# Nanobody mutations at the surface of a TetR family protein

The target, a possible TetR family transcriptional regulator from Actinomycetes: MTASPDEHEEAIRDRPHSRVSPARTRRNPALVQADILEVATAEFAEKGLSGASVNEIAEKTQTTKRMIYYYFGGKEGLYTAVLERNYKLIRELEHKVDLEHAEPVDALRLIAQLTFDHHDTHRAYVRLVSGENMMKGKYIRQSDEVAGLGMPVLAVLEDVLRRGQAAGVFRQDVEAIDVHMLINSVSLFRISNQYTFDALFQRDLAADELRSHLRTVIGDVAVRYVCI

The starting binder, a nanobody (VHH): QVQLQESGGGLVQPGGSLRLSCAASGRVSSSSTWSWFRQAPGKEREFVAVAGWSPSEKFYADSVQGRFTVSRDDAKNTVYLQMNSLKPEDTAVYYCAIHRFLVYGPPEEYWGQGTQVTVSA

The site is largely helical. Target residues 65 to 77 include the aromatic run Tyr69, Tyr70, Tyr71 and Phe72, followed by a short glycine loop. Nearby lie Leu37, Ala81 and the charged Glu84, Lys88 and Glu145. The nanobody engages this surface with its three CDR loops and part of its framework, numbered here sequentially rather than by an antibody scheme.

All structures and binding effects are computed, and only experiments could confirm them. Each step mutates the current lead, initially the starting nanobody, and is compared with it.

## The CDR2 edge and the CDR3 loop

Step 1 changes binder glutamate 57 to aspartate. Glu57 rests against target Gly74, Lys75 and the like-charged Glu76, and hydrogen bonds to the Lys75 backbone. Predicted binding is essentially unchanged, so the mutation is not kept. Asp57 loses the hydrogen bond and lies against target Tyr69 and Gly74, still near Glu76. That bond appears dispensable or compensated for.

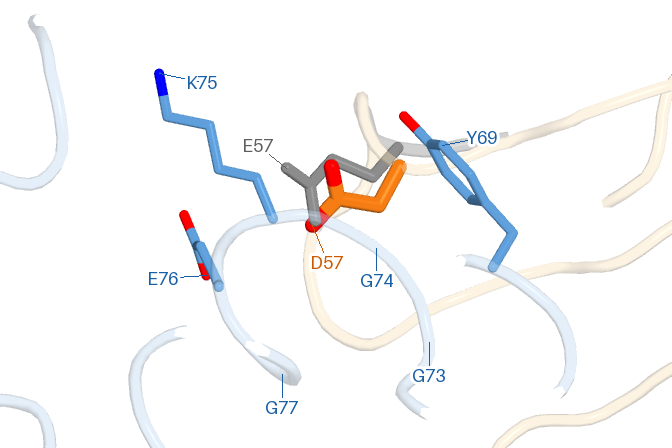
Glutamate 57 to aspartate near target Tyr69, Gly74, Lys75 and Glu76, with the old side chain gray, the new one orange and target residues blue. Each close-up shows one of several predicted models, with close polar atoms joined by dashes; the text follows the consensus of the predictions, so the two can differ.

Step 2 changes leucine 102 to methionine in CDR3, where Leu102 only grazes target Glu145. The modelled complex is about as stable as before, and leucine stays. Methionine makes equally little contact, suggesting that this side chain contributes little.

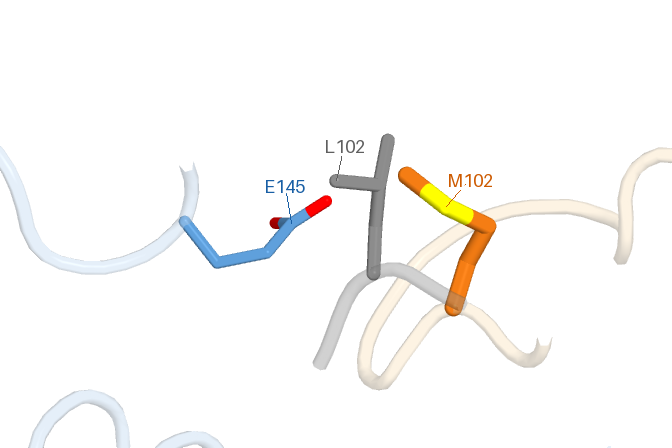
Leucine 102 to methionine beside target Glu145.

Step 3 changes phenylalanine 101 to tryptophan. Phe101 sits against target Gln33, Leu37 and Phe72. The mutation is predicted to stabilize the complex, and the variant becomes the current lead. Trp101 keeps Leu37 and Phe72, leaves Gln33 and reaches Ala81 and Arg85. Its neighbors adjust: binder Val103 gains a backbone hydrogen bond with target Lys88, and binder Tyr104 trades packing on Glu92 for Leu149. The larger ring probably covers this mostly nonpolar patch more fully.

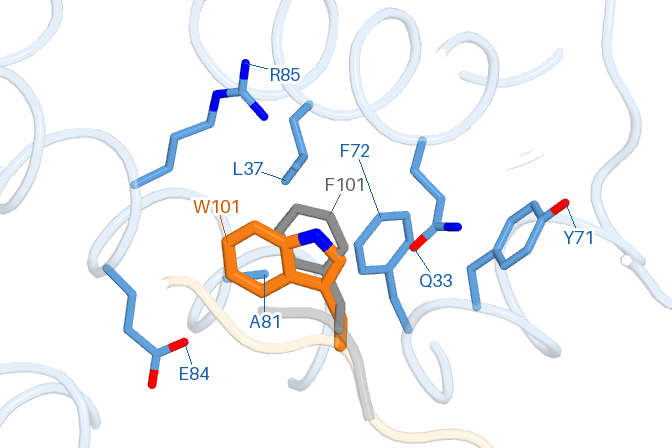
Phenylalanine 101 to tryptophan among target Gln33, Leu37, Phe72, Ala81 and Arg85.

Step 4 changes tryptophan 101 to isoleucine, replacing the ring that spans target Leu37, Phe72, Ala81 and Arg85. This is predicted to diminish binding greatly, and tryptophan is retained. Ile101 touches only Gln33 and Phe72, and binder His99 loses its packing against target Tyr70. Hydrophobicity alone seems insufficient without a broad ring.

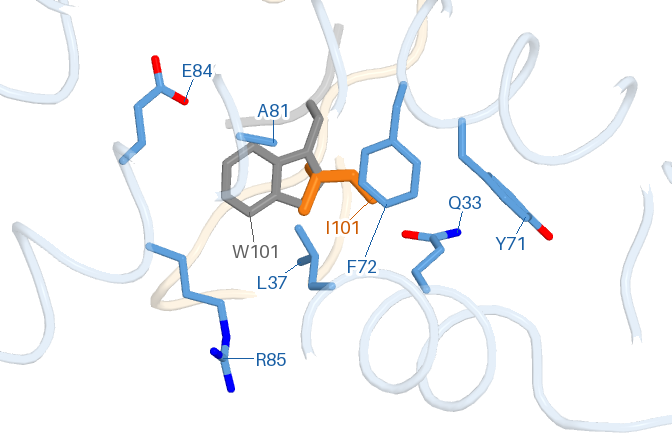
Tryptophan 101 to isoleucine near target Gln33, Leu37, Phe72 and Ala81.

## CDR1 and the far side of CDR3

Step 5 combines serine 31 to arginine with tyrosine 104 to phenylalanine. Ser31, in CDR1, has no persistent target contact, while Tyr104 lies against target Lys88 and Leu149. Together the mutations are predicted to boost binding, and both enter the current lead. Arg31 forms a salt bridge with target Glu84, packs against Gln142 and hydrogen bonds to its backbone. Phe104 keeps the tyrosine's partners. The arginine's added reach is a plausible explanation, but neither mutation is tested alone.

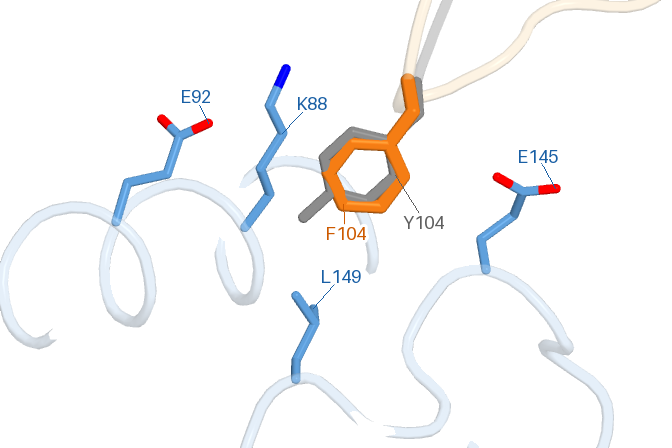
Tyrosine 104 to phenylalanine near target Lys88, Glu92, Glu145 and Leu149.

Step 6 pairs phenylalanine 104 to tyrosine with proline 107 to methionine. Phe104 contacts target Lys88 and Leu149, and Pro107 just brushes target Gln33. The pair is predicted to destabilize the complex and is dropped. Tyr104 keeps the same contacts and Met107 reaches target Tyr71. However, binder Thr33 and His99 lose hydrogen bonds to the backbones of target Tyr70 and Tyr71, respectively, although His99 gains one to Tyr70. Removing proline may disturb the loop, but the restored hydroxyl could also contribute.

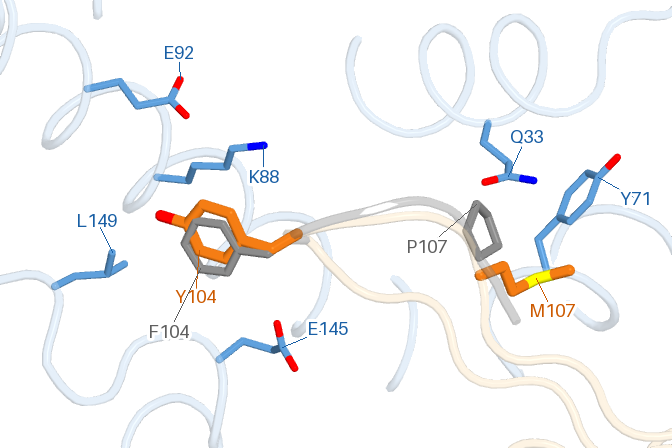
Phenylalanine 104 to tyrosine and proline 107 to methionine, with target Gln33, Tyr71, Lys88 and Leu149.

Step 7 changes only proline 107 to leucine, at the same glancing contact with target Gln33. A large loss of binding is predicted, so proline remains. Leu107 finds no lasting partner, the nanobody shifts, and the same backbone hydrogen bonds disappear as in step 6. Proline restricts backbone motion, so it may hold CDR3 in a shape that suits the target's tyrosines.

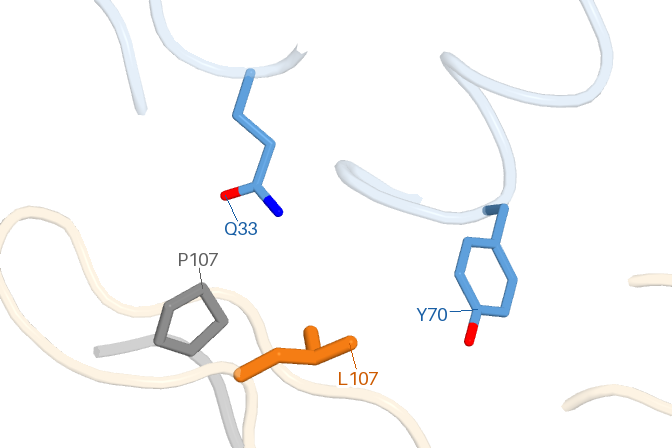
Proline 107 to leucine, with target Gln33 and Tyr70.

## The center of CDR3

Step 8 introduces tryptophan 101 to lysine and valine 103 to lysine. In the current lead, Trp101 covers target Leu37, Phe72 and Ala81, while Val103 lies against Glu84, Lys88 and Glu145. The combination is predicted to destabilize the complex severely and is discarded. No reliable binding geometry emerges, so new contacts cannot be assigned. Charge on a nonpolar patch and repulsion from target Lys88 are both possible causes.

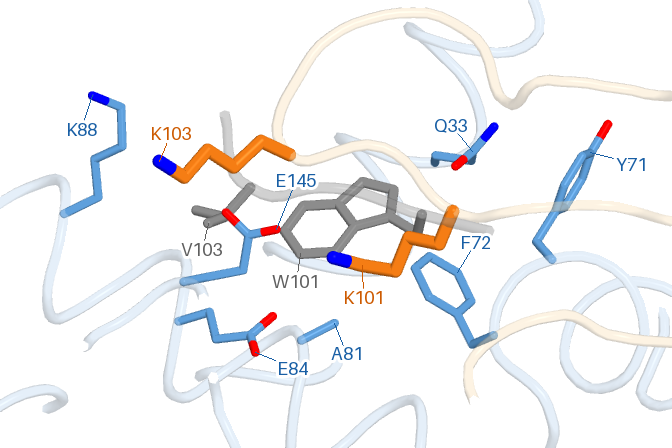
Tryptophan 101 to lysine and valine 103 to lysine, with target Phe72, Ala81, Glu84, Lys88 and Glu145.

Step 9 changes tryptophan 101 to arginine, again replacing the ring on target Leu37, Phe72 and Ala81. The mutation is predicted to diminish binding sharply, and the current lead stands. Arg101 touches Phe72 and Ala81 and forms a salt bridge with Glu84, but Leu37 is lost. The nanobody also moves, and its Arg100 no longer pairs with target Glu145. A new ion pair apparently cannot replace aromatic packing here.

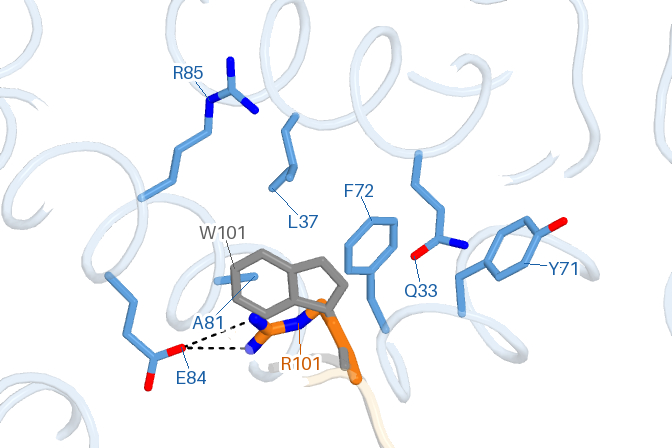
Tryptophan 101 to arginine near target Leu37, Phe72, Ala81 and Glu84.

## Around the target's glycine loop and Glu145

Step 10 changes threonine 33 to serine in CDR1. Thr33 hydrogen bonds to the backbone of target Tyr70 and touches Gly73. The mutation is predicted to stabilize the complex and joins the current lead. Ser33 preserves the hydrogen bond and packs against Tyr70. As the nanobody repositions, its Trp53 settles against target Gly73 and gains a hydrogen bond to the Phe72 backbone. Removing a methyl group probably permits a closer fit while keeping the useful hydroxyl.

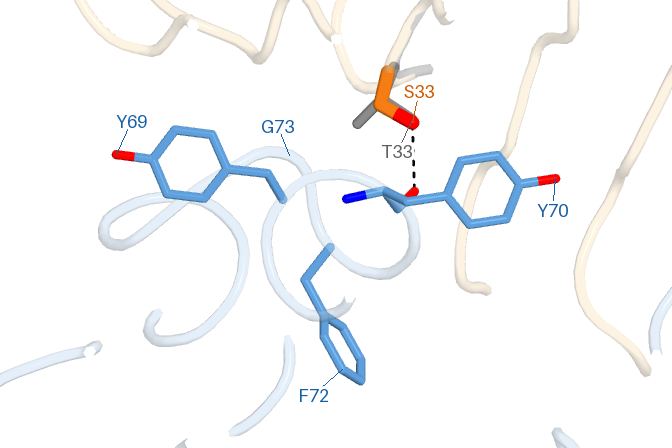
Threonine 33 to serine beside target Tyr70, Phe72 and Gly73.

Step 11 couples lysine 58 to tryptophan with arginine 100 to lysine. Lys58, in CDR2, scarcely meets target Tyr69, whereas Arg100 forms a salt bridge with target Glu145. Jointly they are predicted to diminish binding substantially, and neither is kept. The nanobody shifts, Trp58 has no consistent partner, and Lys100 makes only marginal contact with Glu145. Lysine may lack the reach and geometry of arginine's guanidinium group, though the tryptophan may share responsibility.

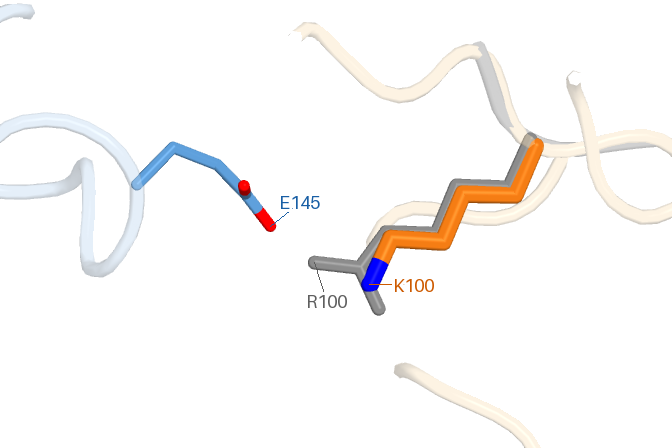
Arginine 100 to lysine beside target Glu145.

Step 12 makes the mutations serine 33 to glutamine and phenylalanine 104 to isoleucine. Ser33 contacts target Tyr70 and its backbone, and Phe104 rests on target Lys88 and Leu149. The variant is predicted to destabilize the complex strongly and is set aside. Gln33 of the binder hydrogen bonds to the target's Tyr70 and Tyr71 backbones and also touches Phe72 and Gly73. Yet the nanobody is displaced, its Trp53 loses the hydrogen bonds to target Phe72 and Gly73, and Ile104 misses Leu149. Crowding at position 33, reduced packing at 104, or both may outweigh the added contacts.

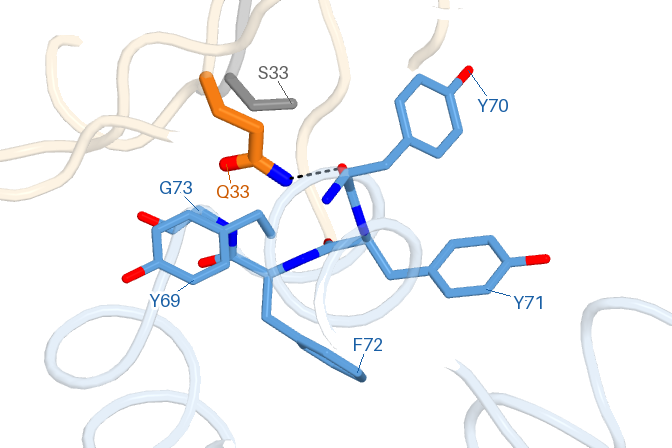
Serine 33 to glutamine against target Tyr70, Tyr71, Phe72 and Gly73.

Step 13 changes glycine 52 to histidine in CDR2, where Gly52 lightly touches target Gly73. Binding is predicted to diminish drastically, so glycine stays. The variant cannot be placed on the target with confidence. There may be no room for a ring so near the target backbone, or CDR2 may need glycine's flexibility.

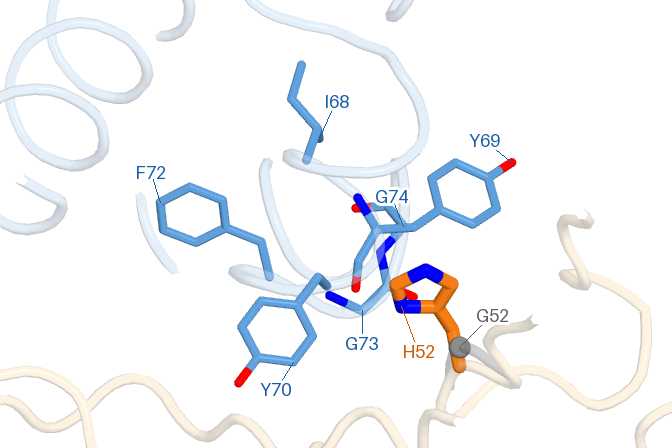
Glycine 52 to histidine, laid onto the earlier design's pose near target Tyr69, Phe72 and Gly73.

Step 14 changes leucine 102 to arginine, at the fringe contact with target Glu145. Predicted binding holds roughly steady, and the mutation is not adopted. Arg102 forms a salt bridge with Glu145 and binder Arg100 gains one with target Asp144, while binder Arg31 loses a hydrogen bond to target Gln142. Exposed salt bridges often yield little because their charges must give up water, which may apply here.

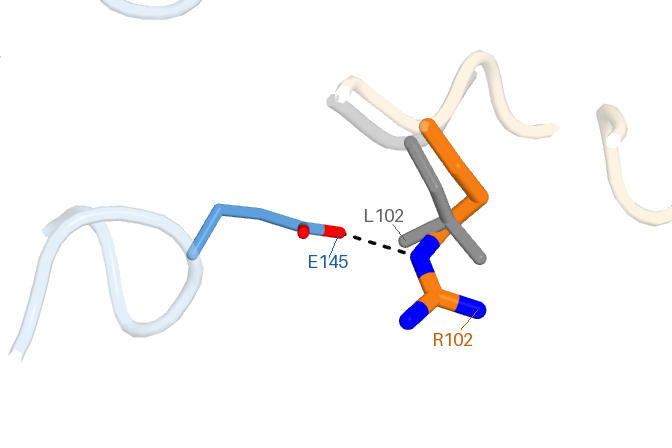
Leucine 102 to arginine beside target Glu145.

## The assembled interface

The best design overall comes from step 10: QVQLQESGGGLVQPGGSLRLSCAASGRVSSRSSWSWFRQAPGKEREFVAVAGWSPSEKFYADSVQGRFTVSRDDAKNTVYLQMNSLKPEDTAVYYCAIHRWLVFGPPEEYWGQGTQVTVSA

It carries serine 31 to arginine, threonine 33 to serine, phenylalanine 101 to tryptophan and tyrosine 104 to phenylalanine. Together these are predicted to boost binding greatly over the starting nanobody, with a confidently modelled interface.

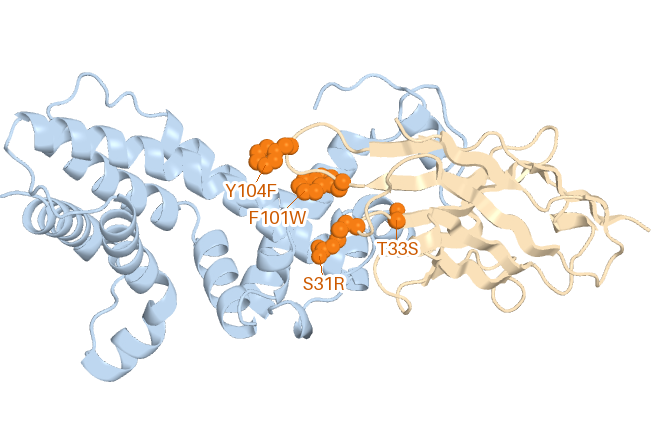
The whole final complex, with the target pale blue, the binder pale orange and side chains that differ from the start as orange spheres.

The predictions favor a large aromatic residue at binder position 101, with tryptophan best among those tried, over target Leu37, Phe72 and Ala81. Beside the target's tyrosines and glycine loop, they favor a small hydroxyl side chain at 33 and glycine at 52, with Ser33, Trp53 and His99 hydrogen bonding to the target backbone. Binder Phe37, Val50 and Phe59, never varied, pack against target Tyr69 or Tyr70. Pro107 is preferred despite its minimal contact.

Evidence from paired mutations is less direct, but supports Arg31 against target Gln142, Arg100 against Glu145, Val103 against Glu84 and Lys88, and an aromatic ring at 104 against Lys88 and Leu149. Binder positions 57 and 102 tolerate the replacements tried. The predictions argue against aliphatic or positively charged residues at 101, bulk at 52 and probably 33, and replacing Pro107. They also argue against adding polar contacts at the expense of the existing aromatic packing and backbone hydrogen bonds.